# Nanobody design against Thermospira aquatica single-stranded DNA-binding protein

Target sequence: MSKSVNVVVVEGGVVREPQIRYTSEGSAYTRFAIAHTAFSQKQAEKKETSYFEVTAWGKIAEICAAYLKKGRRIIVSGKLHKSRWEDPTGQKHAKVTITANDVKFMPPSKQKKNS

Starting nanobody, numbered sequentially along the chain: QVQLVESGGGLVQAGGSLRLSCAASGSISSYDVVGWYRQAPGKQREVVATSFSNGKTGYADSVKGRFTISRDNDKNTVDLQMNNLKPEDTADYYCRAYNVFSLSSDEDYWGQGTQVTVSS

Computed backbone of the complex, before any changes:
Amino acid sequence: MSKSVNVVVVEGGVVREPQIRYTSEGSAYTRFAIAHTAFSQKQAEKKETSYFEVTAWGKIAEICAAYLKKGRRIIVSGKLHKSRWEDPTGQKHAKVTITANDVKFMPPSKQKKNS
Amino acid sequence: QVQLVESGGGLVQAGGSLRLSCAASGSISSYDVVGWYRQAPGKQREVVATSFSNGKTGYADSVKGRFTISRDNDKNTVDLQMNNLKPEDTADYYCRAYNVFSLSSDEDYWGQGTQVTVSS
Repeated sequence: MSKSVNVVVVEGGVVREPQIRYTSEGSAYTRFAIAHTAFSQKQAEKKETSYFEVTAWGKIAEICAAYLKKGRRIIVSGKLHKSRWEDPTGQKHAKVTITANDVKFMPPSKQKKNS
Repeated sequence: QVQLVESGGGLVQAGGSLRLSCAASGSISSYDVVGWYRQAPGKQREVVATSFSNGKTGYADSVKGRFTISRDNDKNTVDLQMNNLKPEDTADYYCRAYNVFSLSSDEDYWGQGTQVTVSS
């Protein structure tokens, strides 16, 4: 059983269509990014966009490959995964991604606002 | 329901090429995925390449850059062009059609397979 809570839920638009890949063990996976846009309260009508990298595995990855398109709004629920490494020069790096447990496809918008 | 028949297997020397063809008895555009899988003796069946009805393709890392999957919805065929073949590619190759939301194997359709042998 998991010992600690690790849950994230984020809504965003798909930045690029996900591509499907398969590991040497045959597991499907895909990695894509979502853009989460909000308006700043300090600067009225100014958009603030954050990008979150999402990894999906197995059936979720194939569903994303089959049905996700650029610009589609989705809700990703899952967990944060932080990877750390040290490059050959000894410099330390870290990256945070979302490992998807579920992906909800939001209805397509009929009208674009400020494109 | 669809019936799938593979062809094009055979014996080839390392570095050679083969083209496998999967002919379907019905419309392959009715399925989310039509793909190629392989099974070497004593190993589990593994995905080789997939063709999605939306035009996307996927490859196993071991074949990417050497194999190319292509689909023809009008002819109801899905072909696998295999270049720069290696002895590790020796296996029975199977065509599969399925939908990604299916939870049951009764919506998974498999061909009977075609044997590929790559000699050193």

All structures here are predicted, and every outcome is computed from them rather than measured.

## Trial 1: arginine in place of Lys56

Arginine at CDR2 position 56 is predicted to be helpful. Lysine forms a salt bridge with target Glu17, rests against Ala65 and hydrogen-bonds to the backbone of Ala65 and Leu68. Arginine keeps these interactions, adding packing against Pro18 and a bond to the Cys64 backbone. Its guanidinium group has several hydrogen-bond donors, which probably suits the exposed backbone at this helix end. This variant becomes the working design.

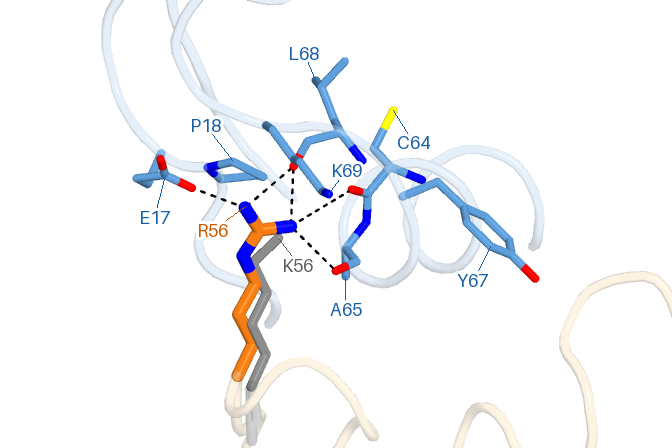
Arginine (new, orange) in place of Lys56 (old, gray), with target residues including Glu17, Pro18, Cys64, Ala65 and Leu68 in blue. The close-ups each come from a single predicted structure, whose polar contacts are dashed; some don't hold up in repeat predictions, and the text doesn't count them.

## Trial 2: isoleucine in place of Val33

Predicted affinity is lower with isoleucine at this CDR1 position. Valine makes no lasting contact, whereas isoleucine reaches target Glu62. The added hydrocarbon may crowd a charged group that prefers polar partners. Val33 stays.

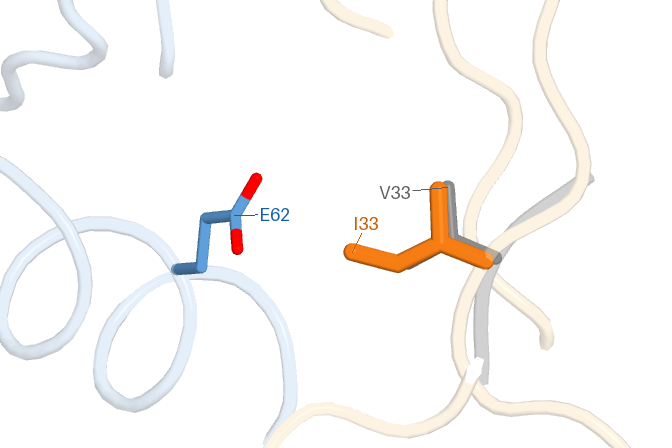
Isoleucine in place of Val33, beside target Glu62.

## Trial 3: glutamate in place of Thr57

Glutamate at CDR2 position 57 leaves predicted binding essentially unchanged. Both side chains only graze target Ile20, so the new charge apparently finds nothing to pair or conflict with. The working design keeps threonine.

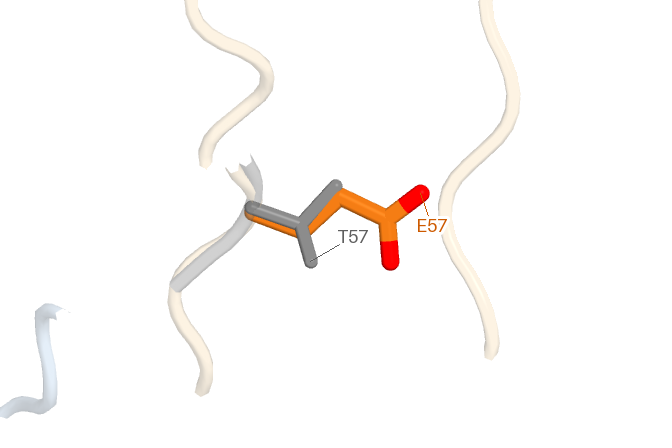
Glutamate in place of Thr57, with no target residue close enough to draw.

## Trial 4: leucine in place of Gly58

This CDR2 swap is expected to reduce affinity sharply. Glycine lightly brushes Ile20 and Tyr22 on a target strand, and with leucine the complex cannot be modelled reliably. The neighboring nanobody residue, Tyr59, pairs backbone to backbone with that strand, so a bulky side chain plausibly prevents a close approach. Gly58 is retained.

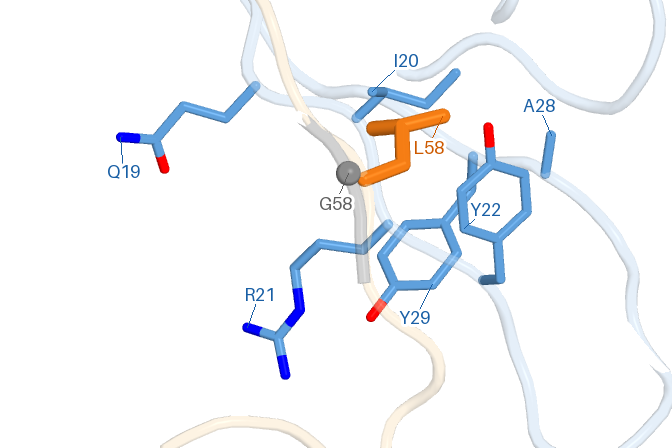
Leucine in place of Gly58, laid onto the earlier design's pose near target Ile20, Arg21 and Tyr22.

## Trial 5: tryptophan in place of Thr50

Tryptophan at CDR2 position 50 is predicted to be very harmful. Threonine both lies against target Tyr22 and hydrogen-bonds to it, while the variant has no dependable binding arrangement. The indole ring is probably too large for a spot fitted by a small hydroxyl-bearing residue. The swap is dropped.

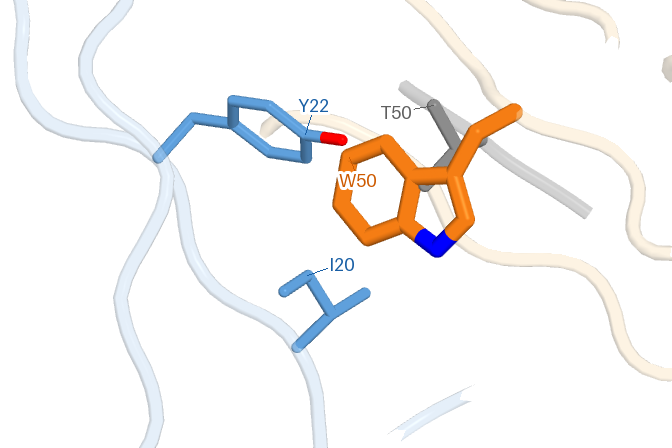
Tryptophan in place of Thr50, with target Ile20 and Tyr22.

## Trial 6: isoleucine in place of Ser102

Isoleucine at this CDR3 position is predicted to be harmless, though no help. Serine only skims target Lys59 in the working design, and isoleucine makes no persistent contact, so little seems to be at stake. Serine remains.

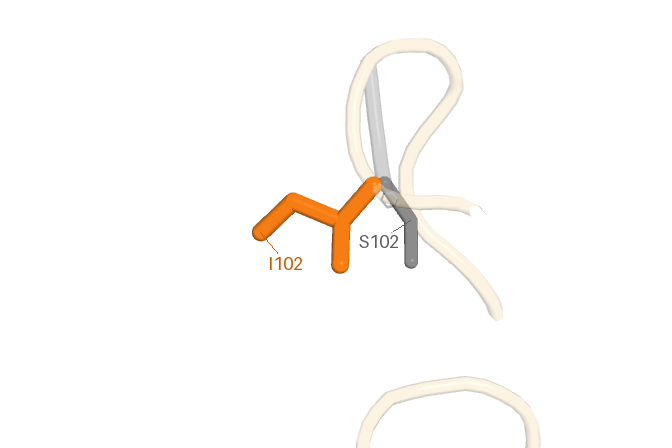
Isoleucine in place of Ser102, with no target residue near enough to show.

## Trial 7: tyrosine in place of Glu107

Predicted affinity stays about level with tyrosine at CDR3 position 107. Neither residue engages the target consistently, which likely explains why trading a charge for an aromatic ring matters so little. Glu107 is kept.

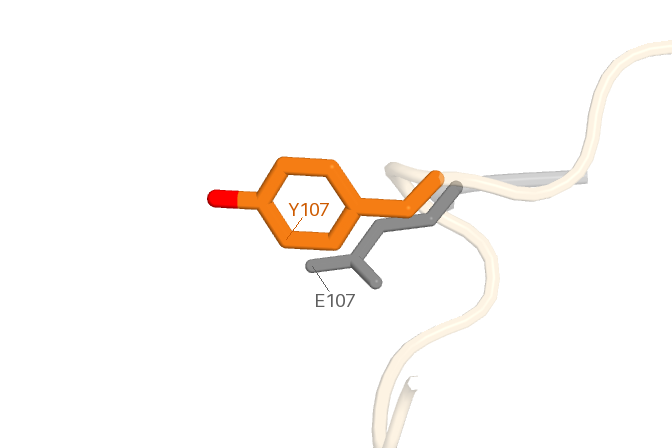
Tyrosine in place of Glu107, with no target residue within drawing range.

## Trial 8: tyrosine in place of Phe52

With tyrosine at CDR2 position 52, predicted binding is reduced. Both rings sit against Ile20 on the target's strand and Ala65 and Ala66 on its helix. Elsewhere, however, nanobody Arg56, Tyr98 and Val100 lose their packing against target Pro18, Glu62 and Ala66, respectively. Accommodating the extra hydroxyl may shift the surrounding fit. Phe52 stays.

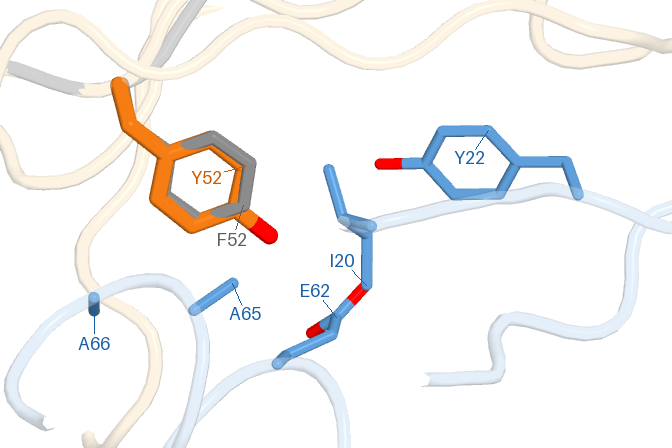
Tyrosine in place of Phe52, among target Ile20, Tyr22, Glu62, Ala65 and Ala66.

## Trial 9: glycine in place of Arg56

Glycine at position 56 is predicted to be harmful. Gone are the salt bridge to target Glu17, the packing against Pro18 and Ala65, and the backbone bonds at the helix end. Glycine offers nothing steady in return, which suggests the side chain contributes directly. Arginine is retained.

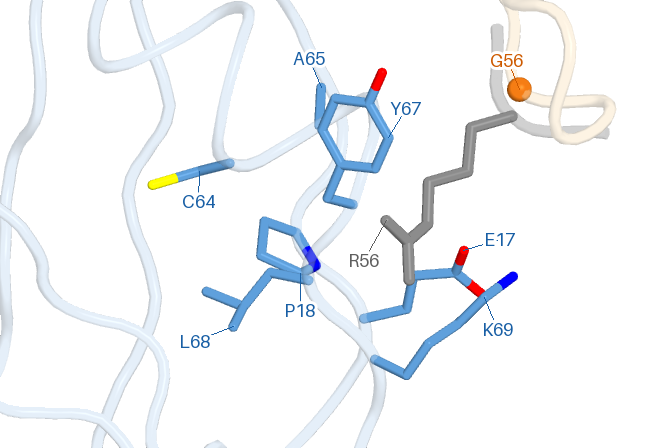
Glycine in place of Arg56, near target Glu17, Pro18, Cys64, Ala65 and Leu68.

## Trial 10: proline in place of Asn54

Predicted affinity is much lower after this CDR2 swap. Asparagine hydrogen-bonds to the backbone of target Ala65 and Ala66, but proline has no donor and merely grazes Ala66 and Lys69. Nanobody Phe52 gains contact with target Glu62, yet Arg56 loses its packing against Pro18, and Tyr59 and Asp61 lose their backbone bonds to Tyr22. The rigid ring may reshape the loop as well as removing its anchor. Asn54 stays.

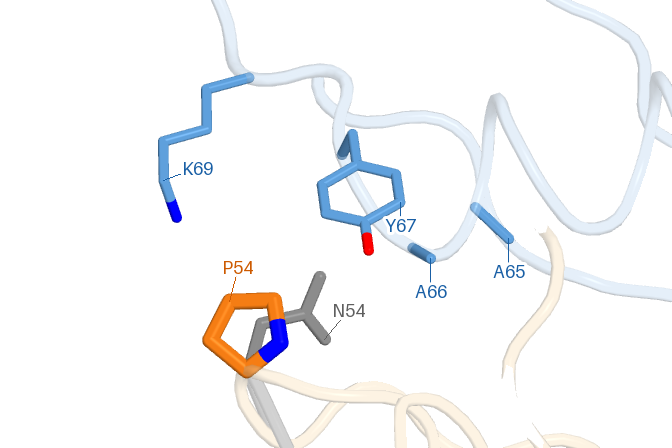
Proline in place of Asn54, beside target Ala65, Ala66, Tyr67 and Lys69.

## Trial 11: leucine in place of Phe52

Leucine at position 52 is expected to reduce affinity greatly. Phenylalanine spans target Ile20, Ala65 and Ala66, whereas the leucine variant yields no trustworthy placement. Hydrophobicity alone seems insufficient, perhaps because a smaller, branched group cannot fill the space as a flat ring does. The swap is discarded.

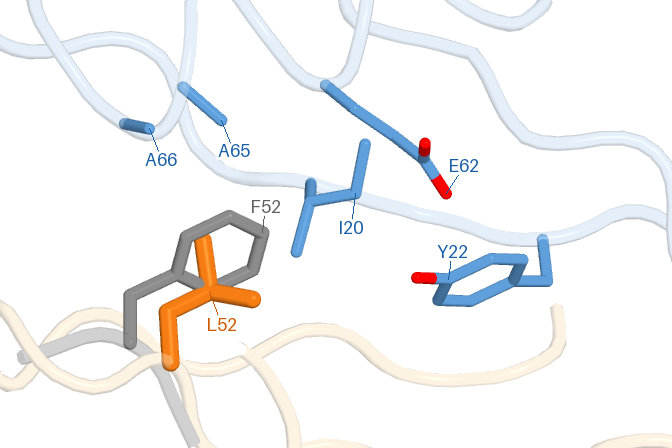
Leucine in place of Phe52, with target Ile20, Tyr22, Glu62, Ala65 and Ala66.

## Trial 12: glutamate in place of Asn54

Predicted binding is severely reduced with glutamate at position 54. Asparagine's bonds to the target's Ala65 and Ala66 backbone give way to an uncertain docking. Helix ends like this one expose carbonyl oxygens, which a carboxylate would tend to repel. Like proline, glutamate probably lacks the donor this site needs. Asparagine remains.

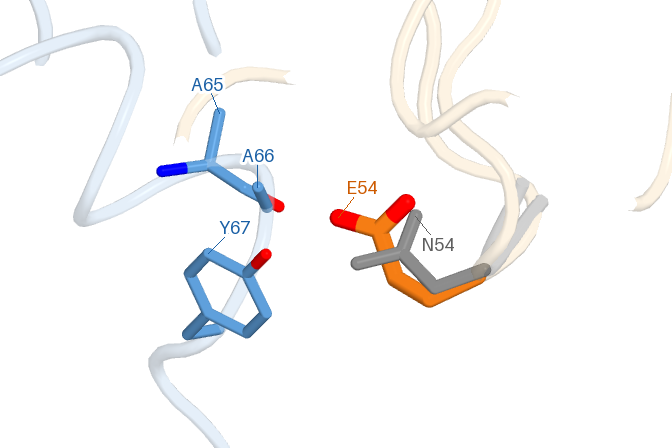
Glutamate in place of Asn54, laid onto the earlier design's pose by target Ala65, Ala66 and Tyr67.

## Trial 13: isoleucine in place of Arg56

Isoleucine at position 56 lowers predicted affinity. It touches target Glu17 and Ala65, and nanobody Phe52 picks up contact with Glu62, but arginine's salt bridge and backbone bonds disappear. Nonpolar packing appears to be a poor substitute for these polar links. The working design keeps Arg56.

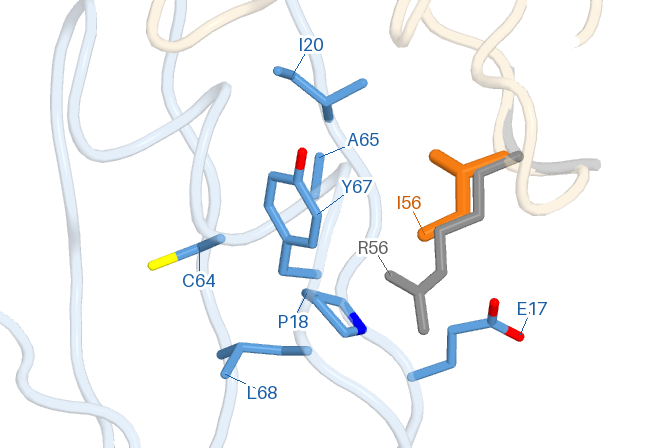
Isoleucine in place of Arg56, near target Glu17, Pro18, Ala65 and Leu68.

## Trial 14: lysine in place of Tyr98

This CDR3 swap is predicted to be strongly harmful. Tyrosine leans on target Glu62 and hydrogen-bonds to it. Lysine could in principle pair with that acid, but no convincing complex emerges. The ring's shape and its precisely held hydroxyl may count for more than opposite charge. Tyr98 stays.

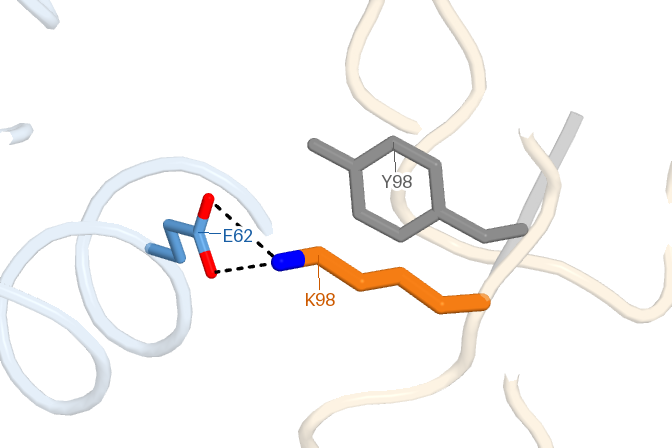
Lysine in place of Tyr98, with target Glu62.

## Trial 15: histidine in place of Phe52

With histidine at position 52, predicted affinity is far lower. The variant cannot be placed on the target with confidence. Although aromatic, histidine is smaller and more polar than phenylalanine, and probably a poor match for the nonpolar patch of target Ile20, Ala65 and Ala66. Phenylalanine is kept.

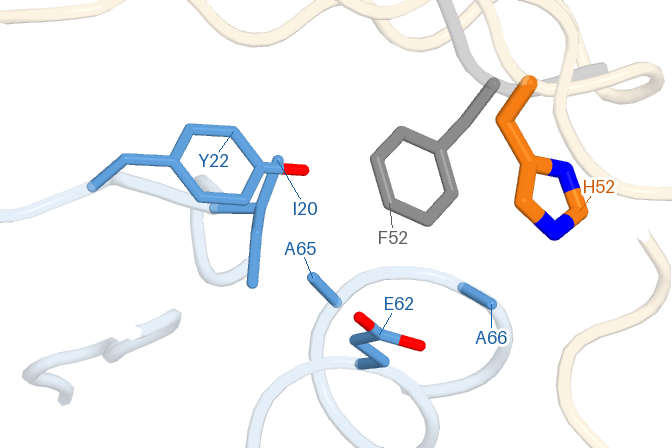
Histidine in place of Phe52, among target Ile20, Tyr22, Glu62, Ala65 and Ala66.

## Trial 16: glutamine in place of Arg56

Glutamine at position 56 leaves predicted binding about the same. It forms no salt bridge, but hydrogen-bonds to the backbone of target Pro18, Ile20 and Ala65 and rests against Gln19. Nanobody Asn54 gains a bond to target Glu17, while Tyr59 and Asp61 lose their backbone bonds to Tyr22. Taken with lysine, glycine and isoleucine, this suggests that multiple backbone bonds matter more at position 56 than positive charge. With no clear gain, arginine stays.

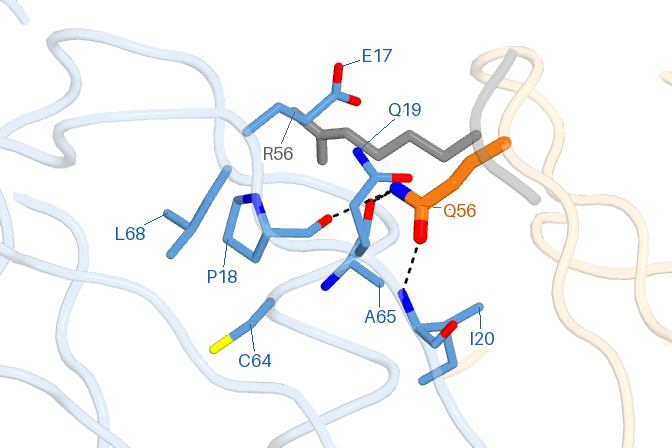
Glutamine in place of Arg56, near target Glu17, Pro18, Gln19, Ile20 and Ala65.

## Trial 17: lysine in place of Phe101

Lysine at CDR3 position 101 is expected to enhance affinity. Like phenylalanine, it lies against Ile63 and Tyr67 on the target's helix, presumably through its hydrocarbon stem. Nanobody Phe52 also gains contact with target Glu62, but the same happens in some poorer variants, so the contacts do not explain the improvement. This swap joins Arg56 in the working design.

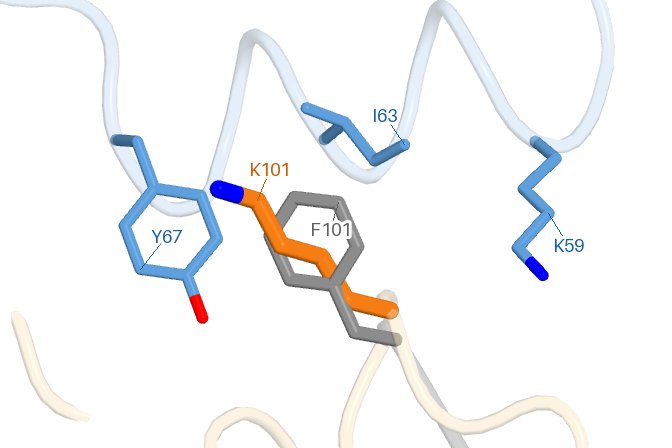
Lysine in place of Phe101, with target Lys59, Ile63 and Tyr67.

## Trial 18: isoleucine in place of Phe52

Isoleucine at position 52 causes a large drop in predicted affinity. Phenylalanine now contacts target Ile20, Glu62, Ala65 and Ala66, while the variant has no reliable binding mode. As with leucine, a branched side chain probably cannot reproduce the ring's reach between strand and helix. Phe52 remains.

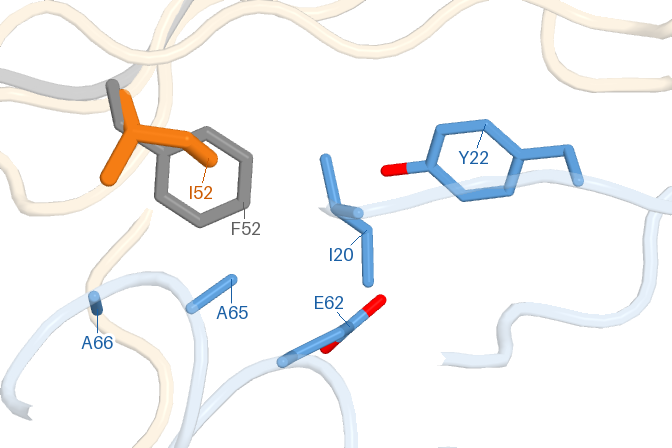
Isoleucine in place of Phe52, with target Ile20, Tyr22, Glu62, Ala65 and Ala66.

## The final design

The best design carries arginine in place of Lys56 and lysine in place of Phe101. Its predicted binding is greatly improved over the starting nanobody, although the modelled interface is only moderately certain.

Final sequence: QVQLVESGGGLVQAGGSLRLSCAASGSISSYDVVGWYRQAPGKQREVVATSFSNGRTGYADSVKGRFTISRDNDKNTVDLQMNNLKPEDTADYYCRAYNVKSLSSDEDYWGQGTQVTVSS

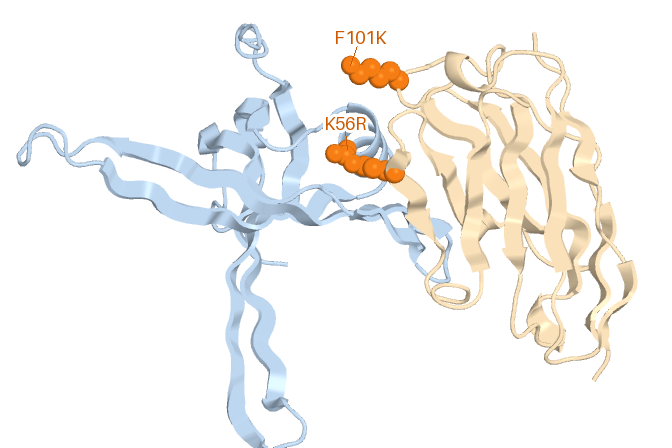
The whole final complex, with the target pale blue, the nanobody pale orange and the changed side chains as orange spheres.

## What this target wants from a binder

The predictions favor a closely fitted CDR2. Phenylalanine at position 52 bridges target Ile20 and the helix, and outperforms tyrosine, leucine, histidine and isoleucine. At the helix end they favor hydrogen-bond donors: asparagine at 54, and arginine or glutamine at 56. Along the strand around target Tyr22 they favor small residues, threonine at 50 and glycine at 58. Nanobody Tyr59 and Asp61 bond to that strand's backbone, though neither is varied here.

In CDR3, the predictions favor tyrosine at 98 against target Glu62, and lysine over phenylalanine at 101. Nanobody Val100 and CDR1 Asp32 also contact the helix but are untested.

The swaps to avoid, on these predictions, add bulk at 33, 50 or 58, remove donors at 54 or 56, or replace the rings at 52 and 98. Positions 57, 102 and 107 tolerate the swaps tried, with no predicted gain.